# Mutating a minibinder against a thioredoxin-like fold

The target, a thioredoxin-like fold domain-containing protein: MSNKLVYLLKGSTCRPCALFEPVFDKVVNEYNLEVHKETDNTELMQKFGVRAVPVVVLADRLPNGRVEANHILIGRQLRKETMHEAIKNFLDDNPED

The starting minibinder, 63 residues long: MTLEEAIEKLKRLGGVLVSVDEKGIHEFRFPSGRIIYVFENPDGEIMAWDDNLKEFIDLEELD

Structure prediction before any mutation:
């Protein structure tokens, strides 16, 4: 089980989410990430500070089991090239200090 | 850019507005067969989806 997680936050009546989800799947399947899809999870949206869907959140699982958002992709950042770059940086961004 | 400005830009580029759904998603079709969906998200950001590329696009960079 990876300590590097990716969330897709979506809505049950969200047409842009339905259009985006296949693209999200295609991108994240290239990486070793634990994938979580959340529908109408307003509590989690408030926790991550987002008000619109779809949203992609790159998160770390801490040793105590809590999940902490590392990077959030919204709006125009939800493009394939931008997601690939963000995920590569997220997976390579290991604080060795 | 506003939603009105985005609609006008797509029309100038040859797009035809063929429908608006109950959520305010505007469907544009082009003679080339290109389909673009335009809408405003709750944060006020104008979003555009190119259904041929299967990708969100930046309308401000569209020529």
């Amino acid at each position: 089980m990876s300590n590097k997680l990716v969330y897709l936050l979506k809505g049950s009546t969200c047409r842009p989410c339905a259009l985006f989800e296949p693209v999200f799947d295609k991108v994240v399947n290239e990486y070793n990430l634990e994938v979580h899809k959340e529908t109408d999870n307003t509590e989690l949206m408030q926790k991550f500070g987002v008000r619109a869907v779809p949203v992609v959140v790159l998160a770390d699982r801490l040793p105590n089991g809590r999940v902490e958002a590392n990077h959030i992709l919204i709006g125009r950042q939800l493009r394939k090239e931008t997601m690939h770059e963000a995920i590569k940086n997220f997976l390579d961004d290991n604080p060795e200090d | 850019m506003t939603l009105e400005e985005a609609i006008e830009k797509l029309k100038r580029l040859g797009g035809v507005l063929v429908s608006v759904d109950e959520k305010g998603i505007h469907e544009f079709r082009f003679p080339s067969g290109r389909i673009i969906y335009v809408f405003e998200n709750p944060d006020g950001e104008i979003m555009a989806w190119d259904d041929n590329l299967k990708e969100f696009i930046d309308l401000e960079e569209l020529d």

The target site combines nonpolar residues, including P16, L19, F20, A52 and L78, with the basic residues R15, R51, R76, R79 and K80. The binder meets it with strands and loops. All binding effects described here are predicted from computed structures, and none is measured. Each mutant is made from the running best, initially the starting design, and compared with it.

## Around target R76 to K80, and T13

What does E60Q do, given that binder E60 sits in a loop with no lasting target contact? Predicted affinity is about the same, and the starting design stays. Q60 makes no steady contact either, so this charge probably matters little.

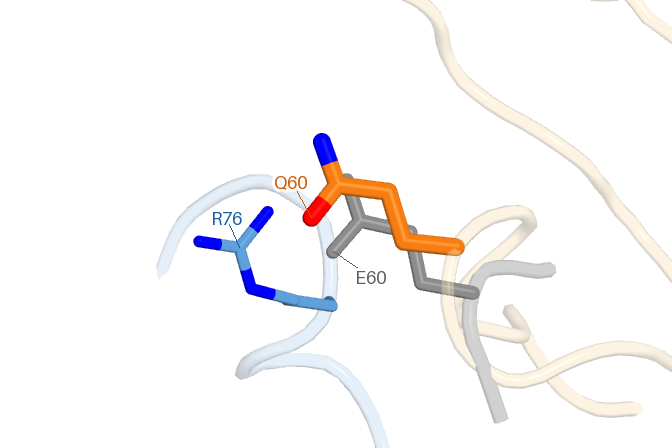
E60Q is shown with target R76, with the old side chain gray, the new one orange and the target's residues blue. Each close-up shows one of several predicted models, with close polar atoms joined by dashes; some don't hold up in repeat predictions, and the text doesn't count them.

Binder loop residue K23 hydrogen-bonds to target T13, while E55, on strand 5, lies against target R79 and K80 and hydrogen-bonds to the K80 backbone. How does K23L/E55I fare? It is predicted to weaken binding and is dropped. No reliable pose emerges. Losing polar side chains may be the cost, but the two mutations cannot be separated.

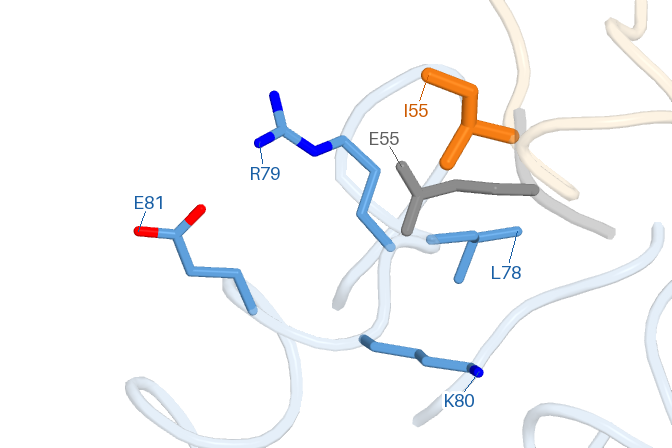
E55I is shown with target L78, R79, K80 and E81.

Binder loop residue D58 forms a salt bridge with target R76. What follows from D58Q? The mutant is about level by the score and is not kept. Its pose is uncertain, but the tie suggests that the negative charge is dispensable.

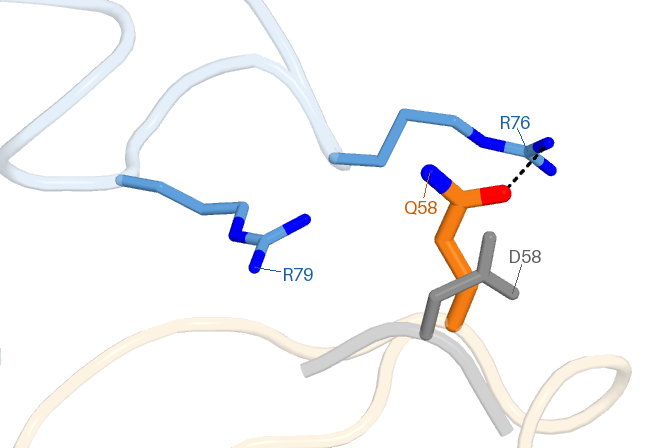
D58Q appears with target R76 and R79.

What about E55D, which shortens the binder acid lying against target R79 and K80? It is predicted to strengthen binding and becomes the running best. D55 keeps the same contacts. Binder W49 now reaches target V23 and the binder L53 backbone hydrogen-bonds to target K80, although binder F56 leaves target P54. The shorter side chain may let this edge settle closer.

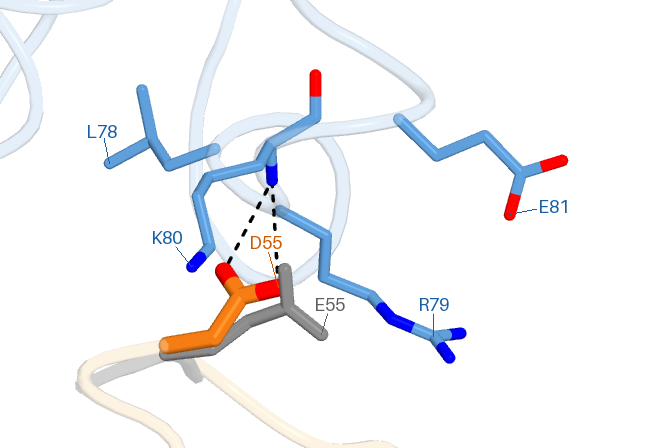
E55D is drawn beside target L78 through K80.

## The sheet and its neighboring loops

On the binder, M47 of strand 4 rests on target G75, and K54 of strand 5 grazes target V23 and K80. What does M47I/K54H do? The calculation disfavors it, and it is discarded. Its placement is unresolved. Branched isoleucine may fit over glycine less well than flexible methionine, but histidine could equally be responsible.

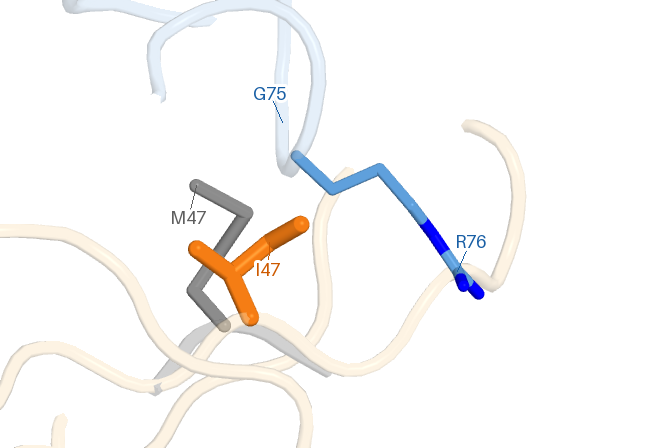
M47I is shown with target G75 and R76.

How does M47S/K54Y fare, replacing the same methionine over target G75 and lysine near target V23 and K80? Predicted affinity is far lower, so the running best stands. There is no dependable pose to inspect. Serine may leave a gap, tyrosine may crowd its surroundings, or both.

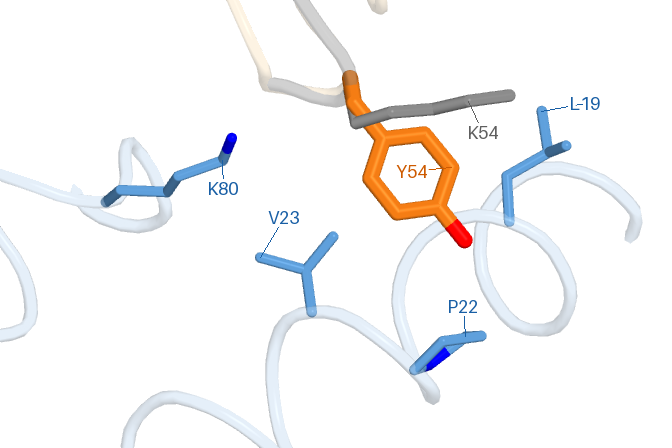
K54Y appears with target L19, P22, V23 and K80.

Binder E45, on strand 4, only brushes target G75 and R76. Does E45D matter? Predicted binding is essentially unchanged, and E45 stays. D45 has no persistent contact, suggesting that the original touch contributes little.

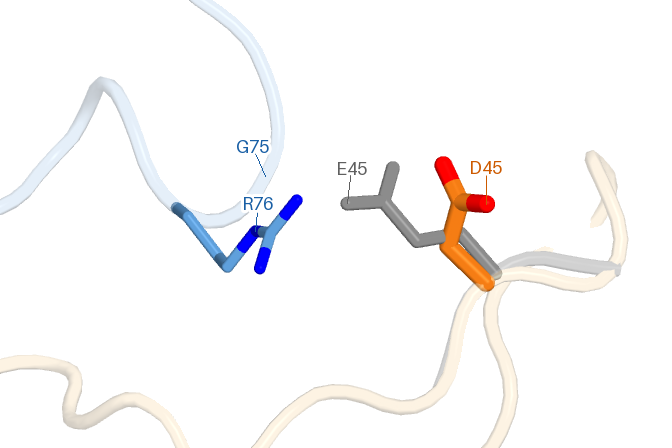
E45D is drawn with target G75 and R76.

Binder Y37, on strand 3, lies against target R15 and L19 and hydrogen-bonds to that arginine. What happens with Y37N? It is inferior by the score and is dropped. The model cannot place it confidently. Asparagine can hydrogen-bond, but probably lacks the reach and packing surface of the ring.

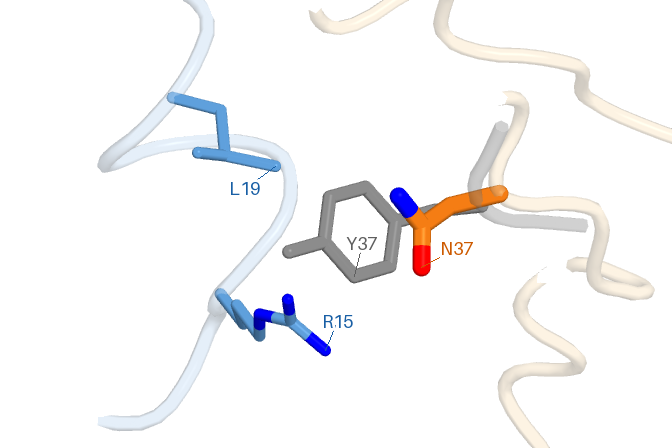
Y37N is shown with target R15 and L19.

What does K54W do alone, where the binder's lysine skims target V23 and K80? It is predicted to weaken binding and is not kept. No trustworthy pose shows why, though a bulky ring may be hard to accommodate here.

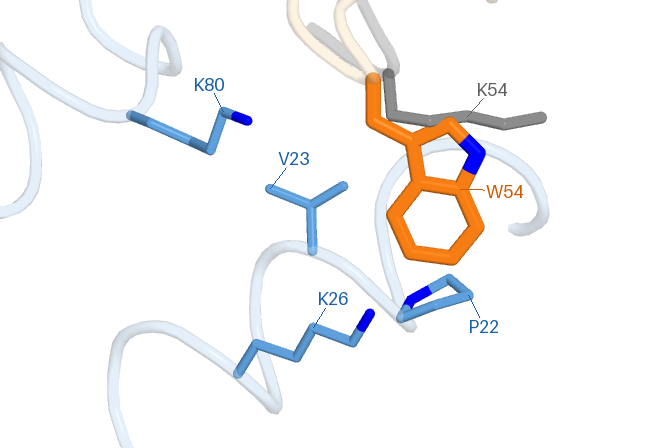
K54W appears with target P22, V23, K26 and K80.

D58N replaces the binder acid paired with target R76 by a similarly sized amide. What is the effect? The calculation shows no clear preference, so D58 stays. N58 only grazes target R76 and R79, and binder E61 loses a salt bridge to target R79. These ion pairs seem to add little, perhaps because water competes for the charges.

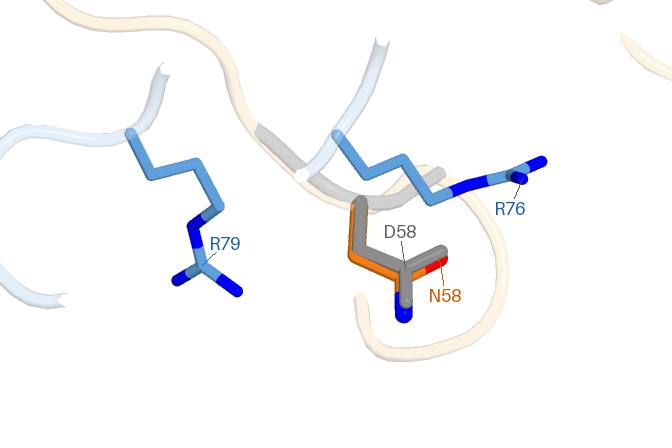
D58N is drawn with target R76 and R79.

Binder F39, on strand 3, sits against target P16. What comes of adding a hydroxyl through F39Y? Predicted affinity is higher, and this mutant becomes the running best. Y39 still rests on the proline, a common partner for aromatic rings. The contacts do not explain the gain.

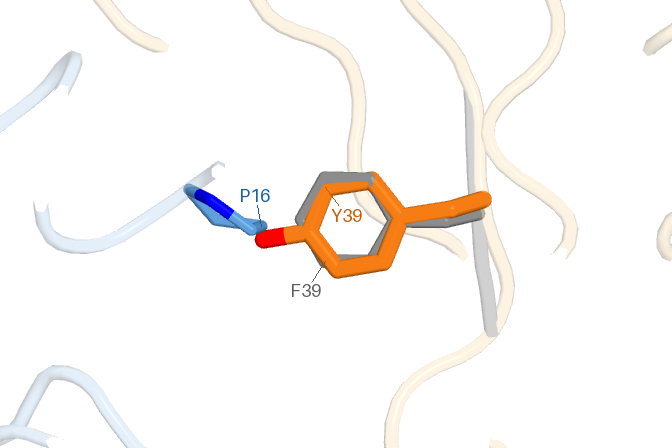
F39Y is shown with target P16.

## Strand 5 and target L78 to E81

Binder D55 contacts target R79 and K80 and hydrogen-bonds to the K80 backbone. What does D55E do now that binder Y39 is present? The reversal is disfavored by the calculation, and D55 stays. Glutamate keeps those contacts, but binder W49 loses target V23. This mirrors E55D and suggests that length here influences packing nearby.

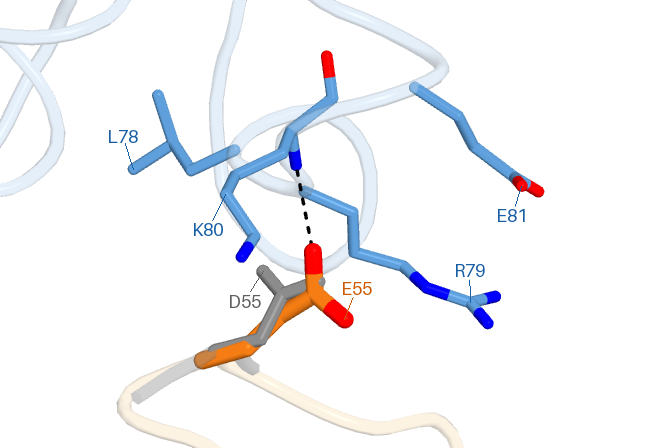
D55E appears beside target L78 through K80.

Binder F56 nestles against target F20 and L78, and its backbone hydrogen-bonds to target R79. How does D55N/F56M fare, changing both it and the neighboring aspartate? Predicted affinity is lower, and neither mutation is kept. N55 holds target K80 and hydrogen-bonds to target E81 but leaves R79. M56 touches only target R79, and binder N41 loses target A52. Lost aromatic packing is a plausible cause, though the lost charge may also count.

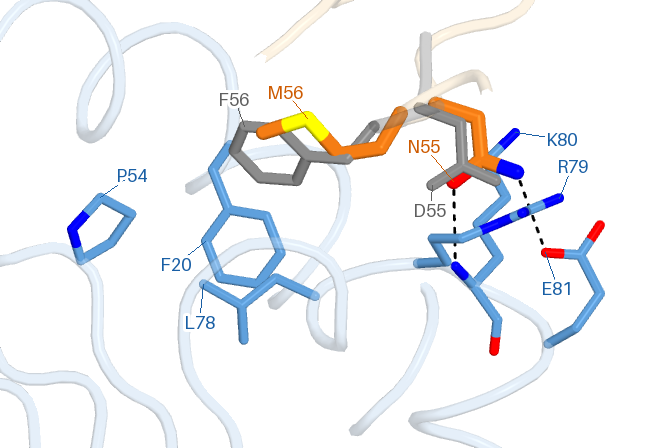
D55N/F56M is shown with target F20, P54 and L78 through E81.

## The rim of the interface and the scaffold

In the binder's loops, K23 now only brushes target T13, while D43 forms a salt bridge with target R51. What does K23R/D43N do? It is inferior by the score and is set aside. R23 hydrogen-bonds to target T13, but N43 merely skims target R51, A52 and I74. The lost salt bridge may outweigh the new bonds, although neither mutation is tested alone.

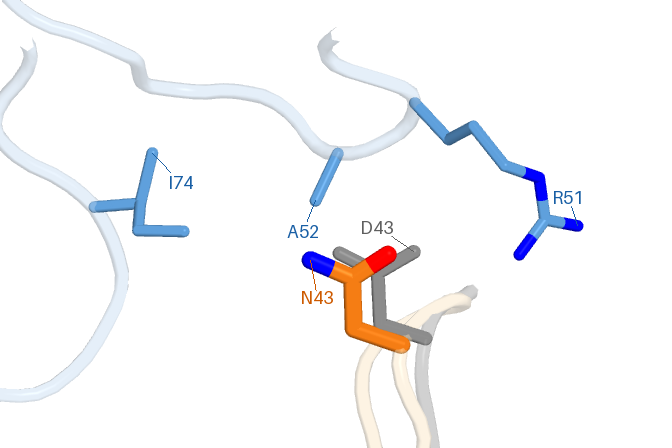
D43N is drawn with target R51, A52 and I74.

Binder loop residue P42 rests on target A52 and hydrogen-bonds through its backbone to target R51, while binder K54 grazes target V23 and K80. What about P42E/K54Q? The calculation favors it, and both mutations are carried forward. E42 still lies against target A52, and Q54 remains in marginal contact. Both changes make the binder more negative, which may suit this basic site, but the contacts single out neither.

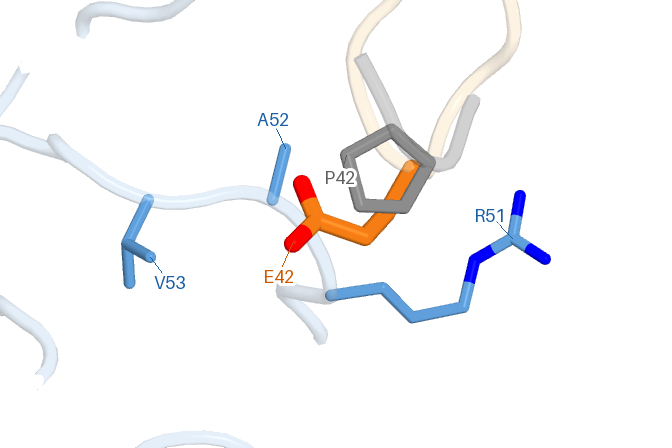
P42E appears with target R51, A52 and V53.

Binder G15 lies in a loop without steady target contact, and binder I25, on strand 2, touches target R15 and P16. How does G15A/I25V compare? It is superior by the score and becomes the running best. A15 makes no lasting contact, V25 keeps only target P16, and binder E42 gains a hydrogen bond to the target V53 backbone. Alanine may stiffen its loop, or the smaller valine may let the sheet shift.

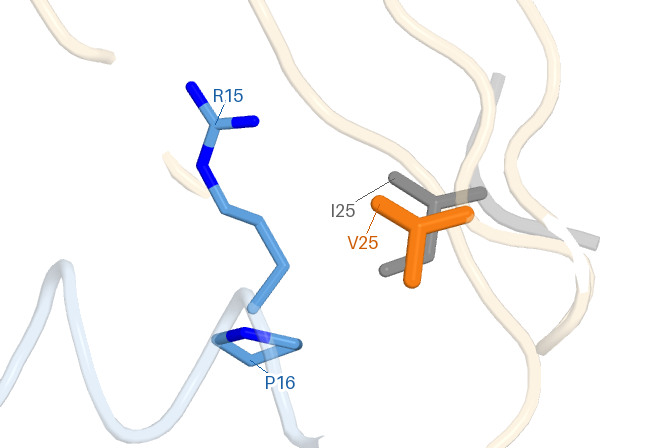
I25V is shown with target R15 and P16.

Binder Q54 lightly touches target V23 and K80, and binder D55 holds target R79 and K80. What follows from Q54W/D55Q? It is predicted to weaken binding greatly and is discarded. W54 presses on target P22 and V23, and binder F56 regains target P54. However, Q55 keeps only target R79, and binder E42 loses its bond to target V53. The added packing apparently cannot repay the lost hydrogen bonds, and either mutation may contribute.

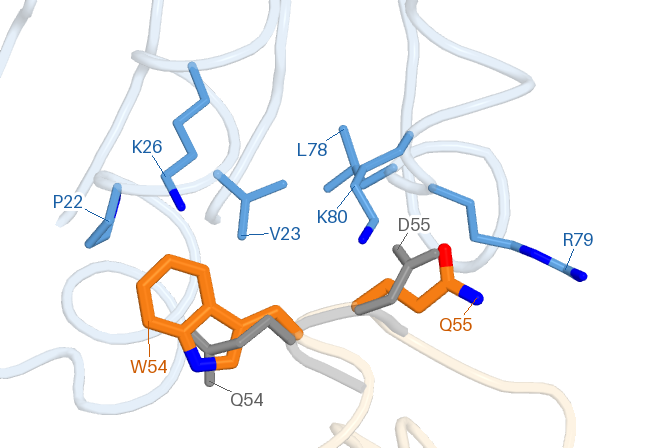
Q54W/D55Q is drawn with target P22, V23, K26 and L78 through K80.

Binder E4, in helix 1, has no steady target contact. What does reversing its charge with E4K do? Predicted affinity hardly changes, and the mutation is not kept. K4 makes no lasting contact either, although binder K23 gains a hydrogen bond to the target T13 backbone. Charge this far from the site seems unimportant.

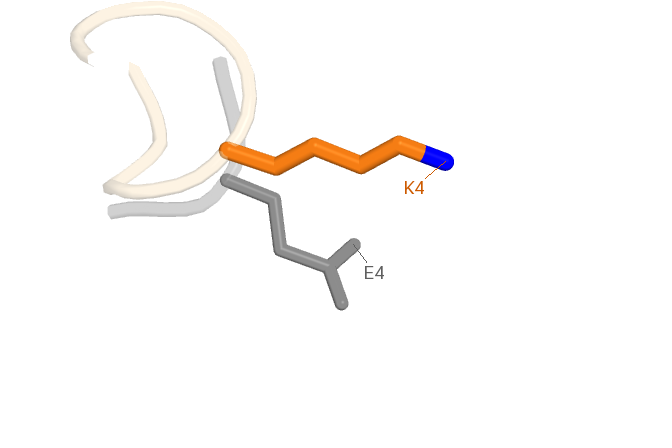
E4K is shown with no target residue near enough to draw.

## The whole interface

The best design carries G15A/I25V/F39Y/P42E/K54Q/E55D, and its predicted affinity is far higher than that of the starting design.

Its sequence: MTLEEAIEKLKRLGAVLVSVDEKGVHEFRFPSGRIIYVYENEDGEIMAWDDNLQDFIDLEELD

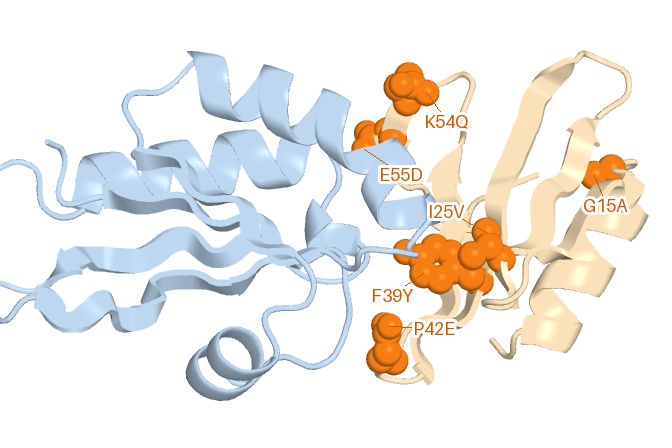
The final complex has the target in pale blue and the binder in pale orange, with side chains that differ from the start as orange spheres.

The predictions favor a binder sheet that lays aromatic rings over the target's nonpolar surface. In the confidently modelled final complex, binder Y37 covers target R15 and L19, binder Y39 meets target P16, binder W49 spans target L19, F20 and V23, and binder F56 sits on target F20 and L78. Binder M47 covers target G75. Tyrosine is preferred to phenylalanine at binder position 39.

Around this center, the calculation favors well-placed acids on the binder: short D55 at target R79 and K80, and E42 and D43 near target R51. The support for binder E42, Q54, A15 and V25, and for keeping D43, M47 and F56, comes only from paired mutations. The substitutions tried at binder positions 4, 45, 58 and 60 make little difference.

On the binder, the predictions argue against aromatic residues at position 54, longer or uncharged residues at 55, and giving up the rings at 37 or 56. Extra contacts alone do not ensure higher predicted affinity.